User: The target is a DUF4258 domain-containing protein from Yersiniaceae, possibly just one domain of it, and the binder is a 69-residue minibinder.

Target: MDFIPPDNISEFPLRPAAARALLQQLATSHTERIFLSAHVRQRMAERRISLRQILSVLGSRHSRFTEQPHLTPAGDWKLNMLGVAAGERIEVVVVLKRVANDPAALVVTVMIH

Starting binder: MSRLERVVRERSERVMKEFGIRDPDFVFAITMNRLEEEQDEDIRREMTDDAVMRLVTEAVEEEKERAAA

The predicted pose of the binder on its target:
């Protein structure tokens, strides 16, 4: 495994800068660790949103949090990022899974504005 | 039990153990991503989102029953 996560992903609370850094790293260098829920796969087909557009939003320094990282009851960090990709304003809802040796990002849904 | 059913159940159980998760949406997303590397043409043809989600949901429910015992 050649992925090296930011030092503070396992810390509580997960700071917004650390969440952004992890997402940028995943979206640009470790896209195989970004997973798509069945719901978001359906949304992508309905709205004709590509994986490339989602990755662009997650990896861009211009995207902004519309919901800061917050802890879910399951112990995962959930956040929303809004950005522009291929001319669409896209909000991406993501859950970061806290696994000691294998961090992952789950895309829960996408919304077009 | 079909070959798809056996593979999906085995993979989803492994995902649940590895990640410590029991949410069907999480288990589906990870399981499906790993299944997309499958080279068996019959599996590839049969692994629709709906089929895999149904099988994952069943595997998750069985695991919850085992854990609750």
């Amino acid at each position: 495994m050649d992925f090296i996560p930011p030092d503070n992903i396992s810390e509580f609370p997960l700071r917004p800068a650390a969440a952004r850094a992890l997402l940028q790293q995943l979206a640009t260098s470790h896209t195989e660790r970004i997973f798509l829920s069945a719901h978001v796969r359906q949304r992508m087909a309905e709205r004709r949103i590509s994986l490339r557009q989602i990755l662009s939003v997650l990896g861009s320094r211009h995207s902004r949090f519309t919901e800061q990282p917050h802890l879910t009851p399951a112990g995962d960090w959930k956040l929303n990022m809004l950005g522009v990709a291929a001319g669409e304003r896209i909000e991406v809802v993501v859950v970061l899974k806290r696994v000691a040796n294998d961090p992952a990002a789950l895309v829960v849904t996408v919304m077009i504005h | 039990m079909s070959r798809l059913e056996r593979v999906v159940r085995e993979r989803s159980e492994r995902v649940m153990k590895e990640f410590g998760i029991r949410d069907p949406d999480f288990v589906f997303a990870i399981t499906m991503n790993r299944l997309e590397e499958e080279q068996d043409e019959d599996i590839r043809r049969e692994m629709t989102d709906d089929a895999v989600m149904r099988l994952v949901t069943e595997a998750v429910e069985e695991e919850k029953e085992r854990a609750a015992a």

Where is the site?

Expert: It spans the target's strand residues Ile34, Phe35, Leu36, Lys97, Ala104 and Leu106, helix residues Ala38, Arg41 and Gln42, and loop residues Ser37 and Arg98. Every structure and outcome here is computed by a prediction model, with no binding measured. Each candidate is compared with the template, the best design so far.

User: What does F26L/F28L do?

Expert: It is predicted to bind more weakly. In the binder's second helix, Phe26 rests against target Leu106, and Phe28 against target Ser37, Ala38 and Arg41. With leucines, the binder cannot be placed reliably. Smaller, branched side chains may cover these surfaces less well, though either substitution could be responsible.

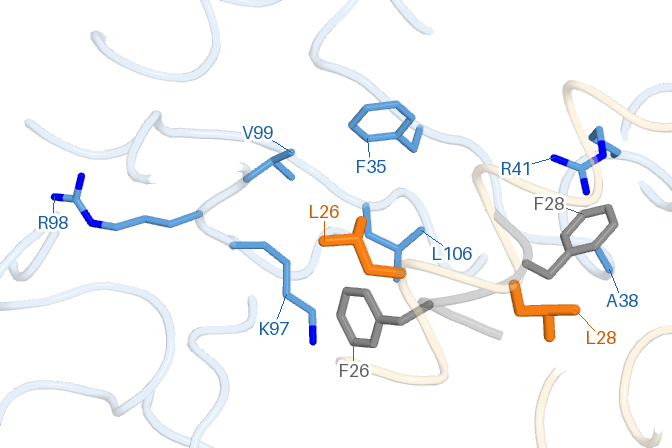
F26L/F28L near target Phe35, Ala38, Arg41 and Leu106, with old side chains gray, new ones orange and target residues blue. The close-ups each come from a single predicted structure, whose polar contacts are dashed; the discussion ignores those that don't recur across predictions.

User: And F28M alone?

Expert: Computed binding drops sharply, and the model finds no convincing complex. Methionine is hydrophobic but flexible, so it probably cannot replace the flat, rigid ring lying across target Ser37, Ala38 and Arg41.

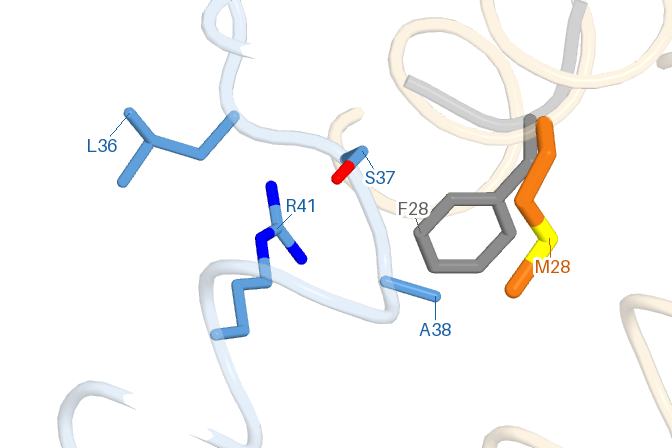
F28M with target Leu36, Ser37, Ala38 and Arg41.

User: What about M32E/E36R?

Expert: That candidate comes out far behind in the prediction. Binder Met32 grazes target Arg41, while binder Glu36 forms a salt bridge with it. After the substitutions, the docking is uncertain. Arg36 might repel the target's arginine, or Glu32 might suit a partly sheltered spot poorly; the pair cannot separate these possibilities.

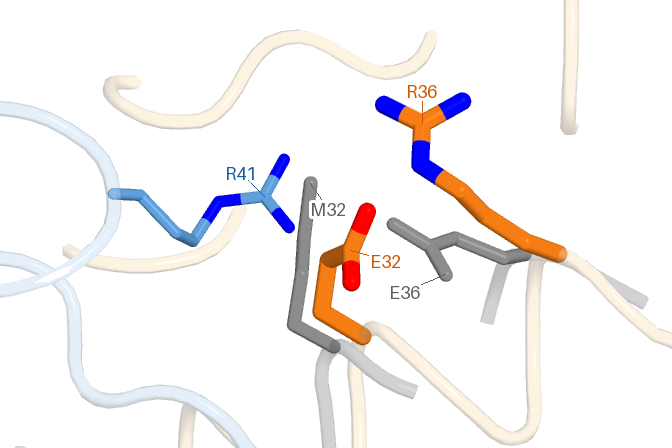
M32E/E36R with target Arg41.

User: How does E10R/A29G fare?

Expert: It is predicted to bind much more tightly and becomes the template. Binder position 10, in the first helix, makes no lasting target contact as either residue. Binder Ala29 presses against target Phe35 and Leu36, which Gly29 only brushes. Removing the methyl group may let the helix settle closer to the strand, although Arg10 could contribute through overall charge or the binder's own fold.

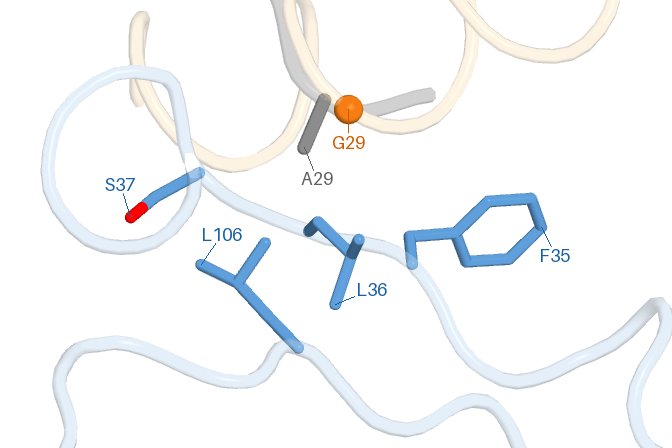
A29G with target Phe35, Leu36, Ser37 and Leu106.

User: What happens with F19Y/D49E?

Expert: Computed binding is essentially unchanged, so the template stays. Binder Tyr19 keeps the phenylalanine's contact with target Val99 and adds Ala100. In the fourth helix, Glu49 lies against target Ala38, Arg41 and Gln42 but lacks the salt bridge Asp49 makes to Arg41.

Elsewhere, binder Phe26 gains target Phe35 and Val99, binder Asn33 hydrogen-bonds to Arg41, and binder Ile21 leaves target Lys97. These gains and losses may cancel.

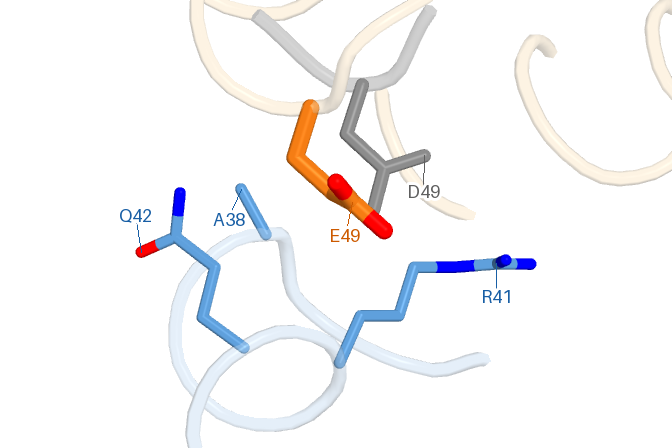
D49E with target Ala38, Arg41 and Gln42.

User: And D25A/E36Q?

Expert: The prediction puts it far behind, with no dependable binding mode. Binder Asp25 lightly touches target Ser37 and Leu106, and binder Glu36 pairs with target Arg41. Both substitutions remove a negative charge, which could reduce attraction to this site's basic residues. An aspartate near the start of a helix can also stabilize it, so the salt bridge need not be the cause.

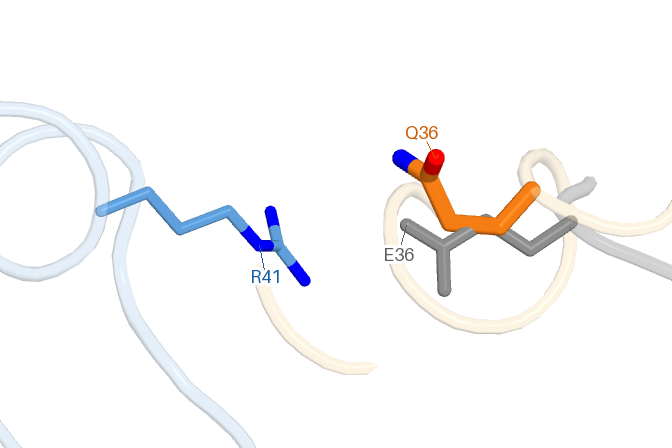
E36Q with target Arg41.

User: What does M32W do?

Expert: Computed binding goes up, and Trp32 is carried forward. Like the methionine in the template, it lies against target Arg41, but its broad aromatic face plausibly suits the arginine's flat, charged end better.

Binder Phe19, Phe26 and Asp49 gain contacts with target Ala100, Val99 and Gln42, respectively. Binder Ile21 loses target Lys97, and binder Glu36 loses its salt bridge to Arg41, so that bridge appears dispensable here.

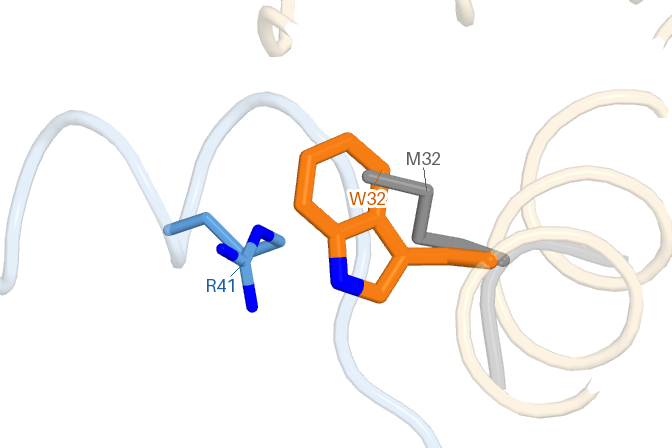
M32W with target Arg41.

User: How about D49L?

Expert: It is predicted to bind far more weakly. Binder Asp49 touches target Arg41 and Gln42 and pairs its charge with the arginine, whereas the leucine version has no trustworthy placement. Since glutamate is tolerated without that bridge, the likely problem is replacing an acidic group with a hydrocarbon in polar surroundings.

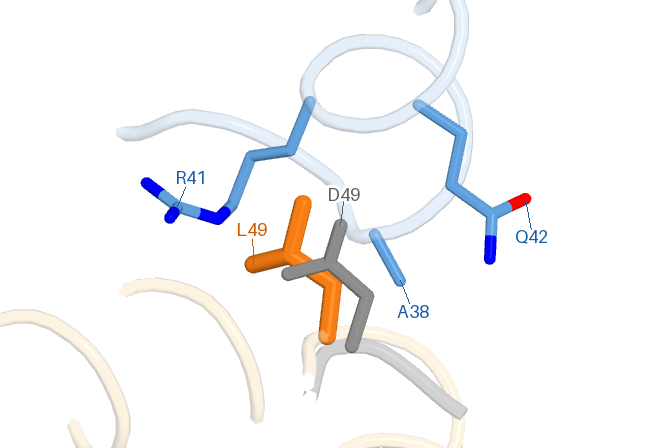
D49L laid onto the template's pose, with target Ala38, Arg41 and Gln42.

User: And W32D/D49H?

Expert: Computed binding falls steeply, and the model cannot settle on a complex. Both binder positions meet target Arg41 in the template. Asp32 gives up the aromatic face and His49 the negative charge. Either loss could matter, and an acid at position 32 apparently does not compensate.

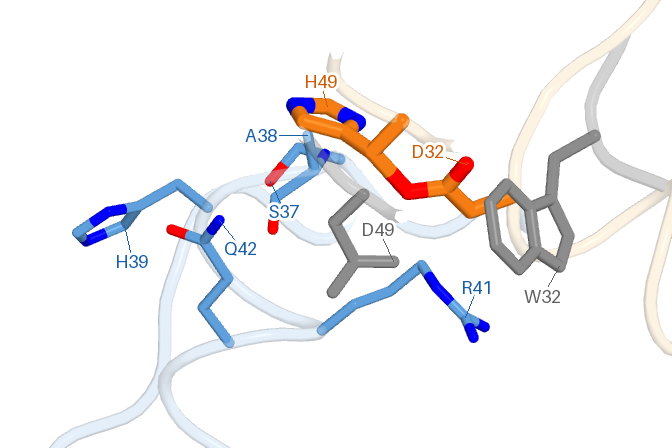
W32D/D49H laid onto the template's pose, with target Ser37, Ala38, His39, Arg41 and Gln42.

User: What is the result for F26D?

Expert: It comes out far behind in the prediction. Binder Phe26 now nestles among target Phe35, Lys97, Val99, Ala105 and Leu106, and with aspartate the binder's position becomes uncertain. A short, charged side chain would leave this largely hydrophobic patch unfilled and be costly to bury, even near a lysine.

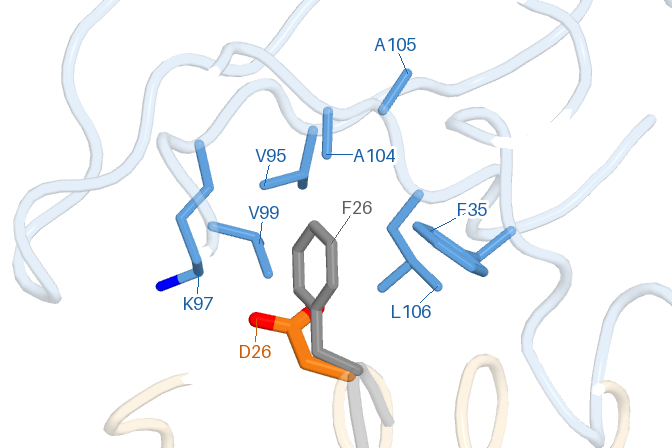
F26D laid onto the template's pose, with target Phe35, Lys97, Val99, Ala105 and Leu106.

User: What about D23E/D50S?

Expert: This pair is predicted to bind much more weakly. In a binder loop, Glu23 gains a salt bridge to target Lys97 but, like Asp23, sits near the similarly charged target Asp76. Binder Asp50 hydrogen-bonds to target Gln42, which Ser50 only skims. Losing that bond or disturbing the loop may outweigh the new bridge.

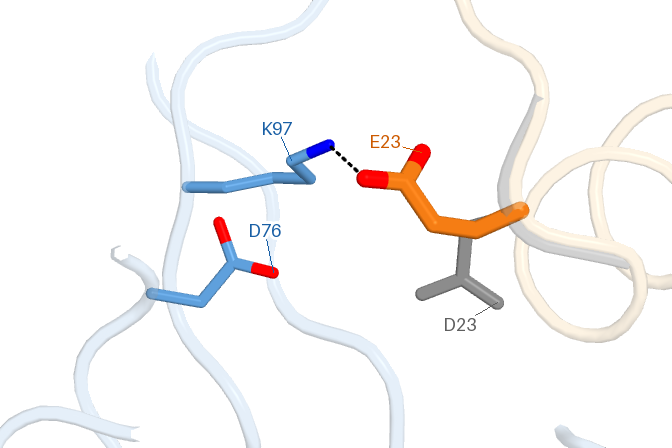
D23E with target Asp76 and Lys97.

User: And K17A?

Expert: Predicted binding stays about level, and the substitution is not kept. Neither lysine nor alanine at this position in the binder's first helix makes persistent contact with the target, which fits the lack of effect.

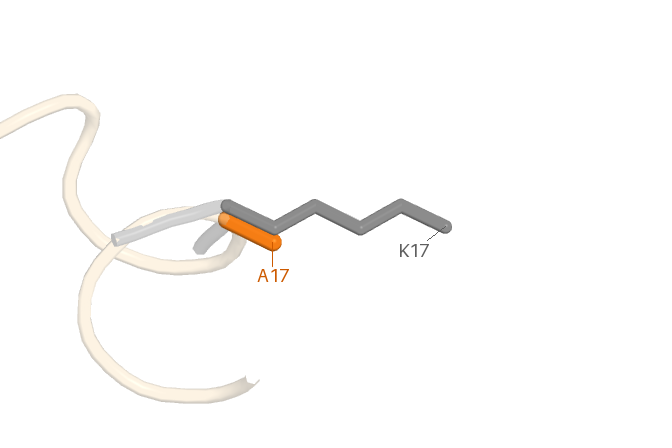
K17A, with no target residue close enough to draw.

User: How does F28Y fare?

Expert: Computed binding goes down by a wide margin. Binder Tyr28 still covers target Ser37, Ala38 and Arg41, but the salt bridge between binder Asp49 and Arg41 disappears. The added hydroxyl may crowd the arginine or unsettle its surroundings.

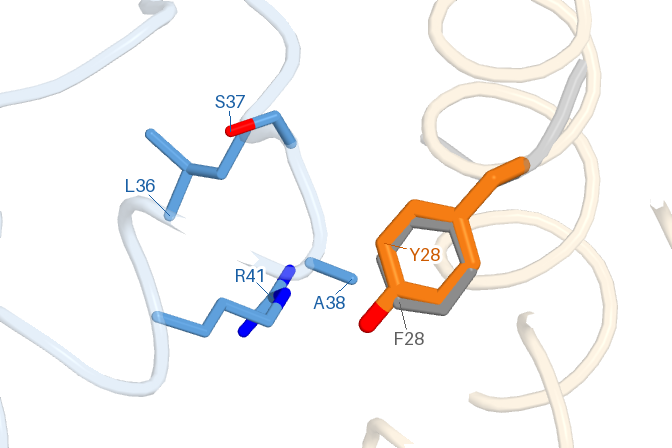
F28Y with target Leu36, Ser37, Ala38 and Arg41.

User: What does I30V do?

Expert: It comes out ahead in the prediction and becomes the template. Binder Val30 sits against target Phe35, as the isoleucine does. Binder Ile21 regains target Lys97, and binder Asp23 forms a salt bridge to that lysine. Meanwhile, binder Phe19 loses target Ala100, and binder Phe26 loses target Val99 and Ala105. The smaller side chain may permit a shift that brings the binder's loop against Lys97.

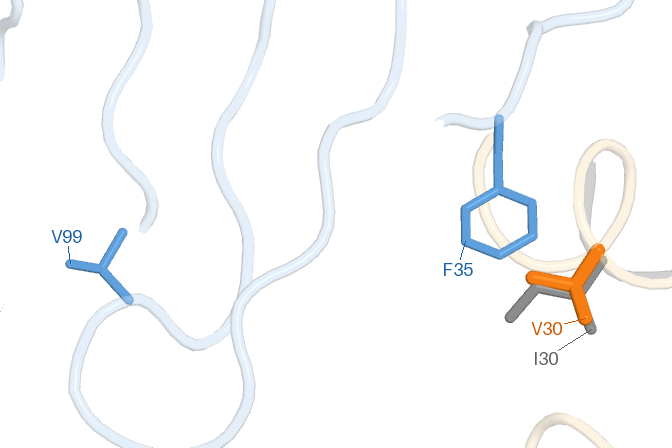
I30V with target Phe35 and Val99.

User: And G29Y?

Expert: It is predicted to bind far more weakly, with no credible docked arrangement. Binder Gly29 just skirts target Phe35 and Leu36. There is probably no room for a ring between helix and strand, consistent with the earlier gain when glycine replaces alanine alongside E10R.

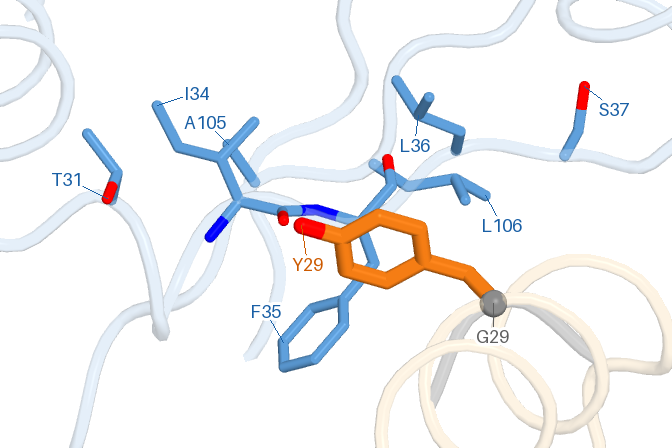
G29Y laid onto the template's pose, with target Ile34, Phe35, Leu36, Ser37 and Leu106.

User: What about F28Y on the template carrying Val30?

Expert: Computed binding goes down, though less steeply than before. Binder Tyr28 again keeps the contacts with target Ser37, Ala38 and Arg41, while binder Asp49 loses its close packing against Arg41. On both templates, the hydroxyl seems to disturb that neighboring interaction.

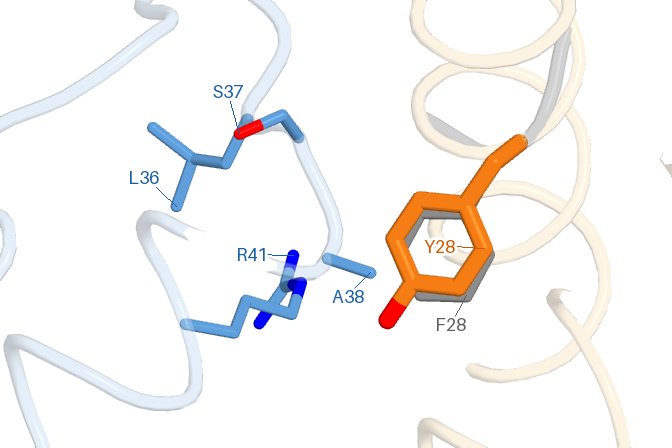
F28Y with target Leu36, Ser37, Ala38 and Arg41.

User: And F26D on this template?

Expert: The prediction places it far behind. Here binder Phe26 fits against target Phe35, Lys97, Ala104 and Leu106, and aspartate again leaves the complex poorly defined. The ring's neighbors have changed somewhat, but the patch still seems to need hydrophobic bulk.

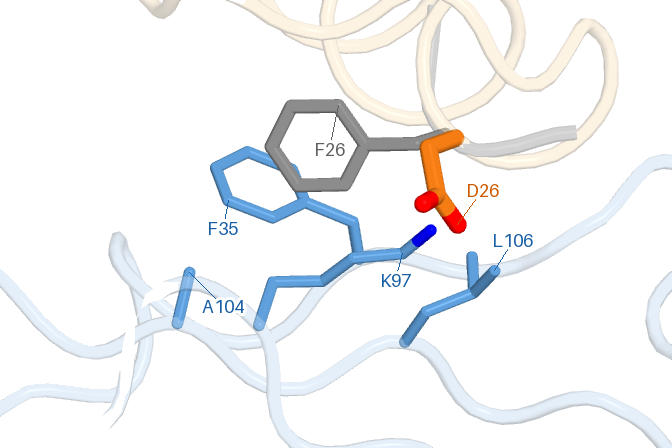
F26D laid onto the template's pose, with target Phe35, Lys97, Ala104 and Leu106.

User: Which design is best overall?

Expert: The one carrying E10R/A29G/I30V/M32W. It is predicted to bind much more tightly than the starting binder, and its interface is modelled with confidence.

Final binder: MSRLERVVRRRSERVMKEFGIRDPDFVFGVTWNRLEEEQDEDIRREMTDDAVMRLVTEAVEEEKERAAA

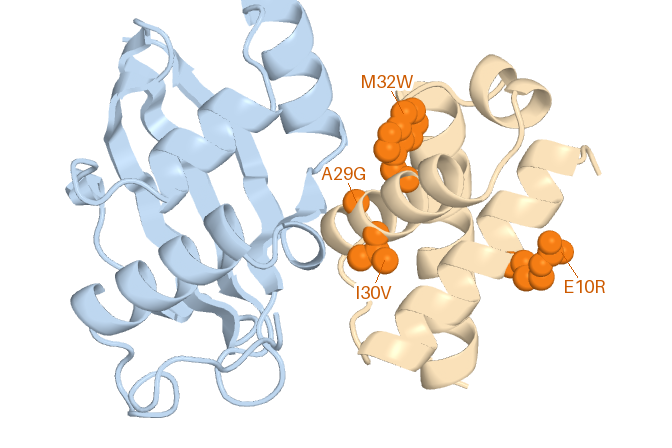
The whole final complex, with the target pale blue, the binder pale orange and side chains that differ from the start as orange spheres.

User: What does this target want from a binder?

Expert: The predictions favor an interface built around the binder's second helix. Phe26 fills the patch formed by target Phe35, Lys97, Ala104 and Leu106, and Phe28 covers target Ser37, Ala38 and Arg41. Between and beside the larger residues, small ones do well: valine at 30 against target Phe35, and glycine at 29, although its gain is never separated from that of E10R.

Around target Arg41, the predictions favor tryptophan at binder position 32 and an acid at 49. At the edges, binder Ile21 and Asp23 engage target Lys97, the backbone of binder Phe19 hydrogen-bonds to target Arg98, and binder Met53 touches target Ala38.

They disfavor aspartate at binder position 26, methionine or tyrosine at 28, a bulky ring at 29 and leucine at 49. Binder Asp25, Glu36 and Asp50 are safest retained, though the evidence for each comes only from paired substitutions.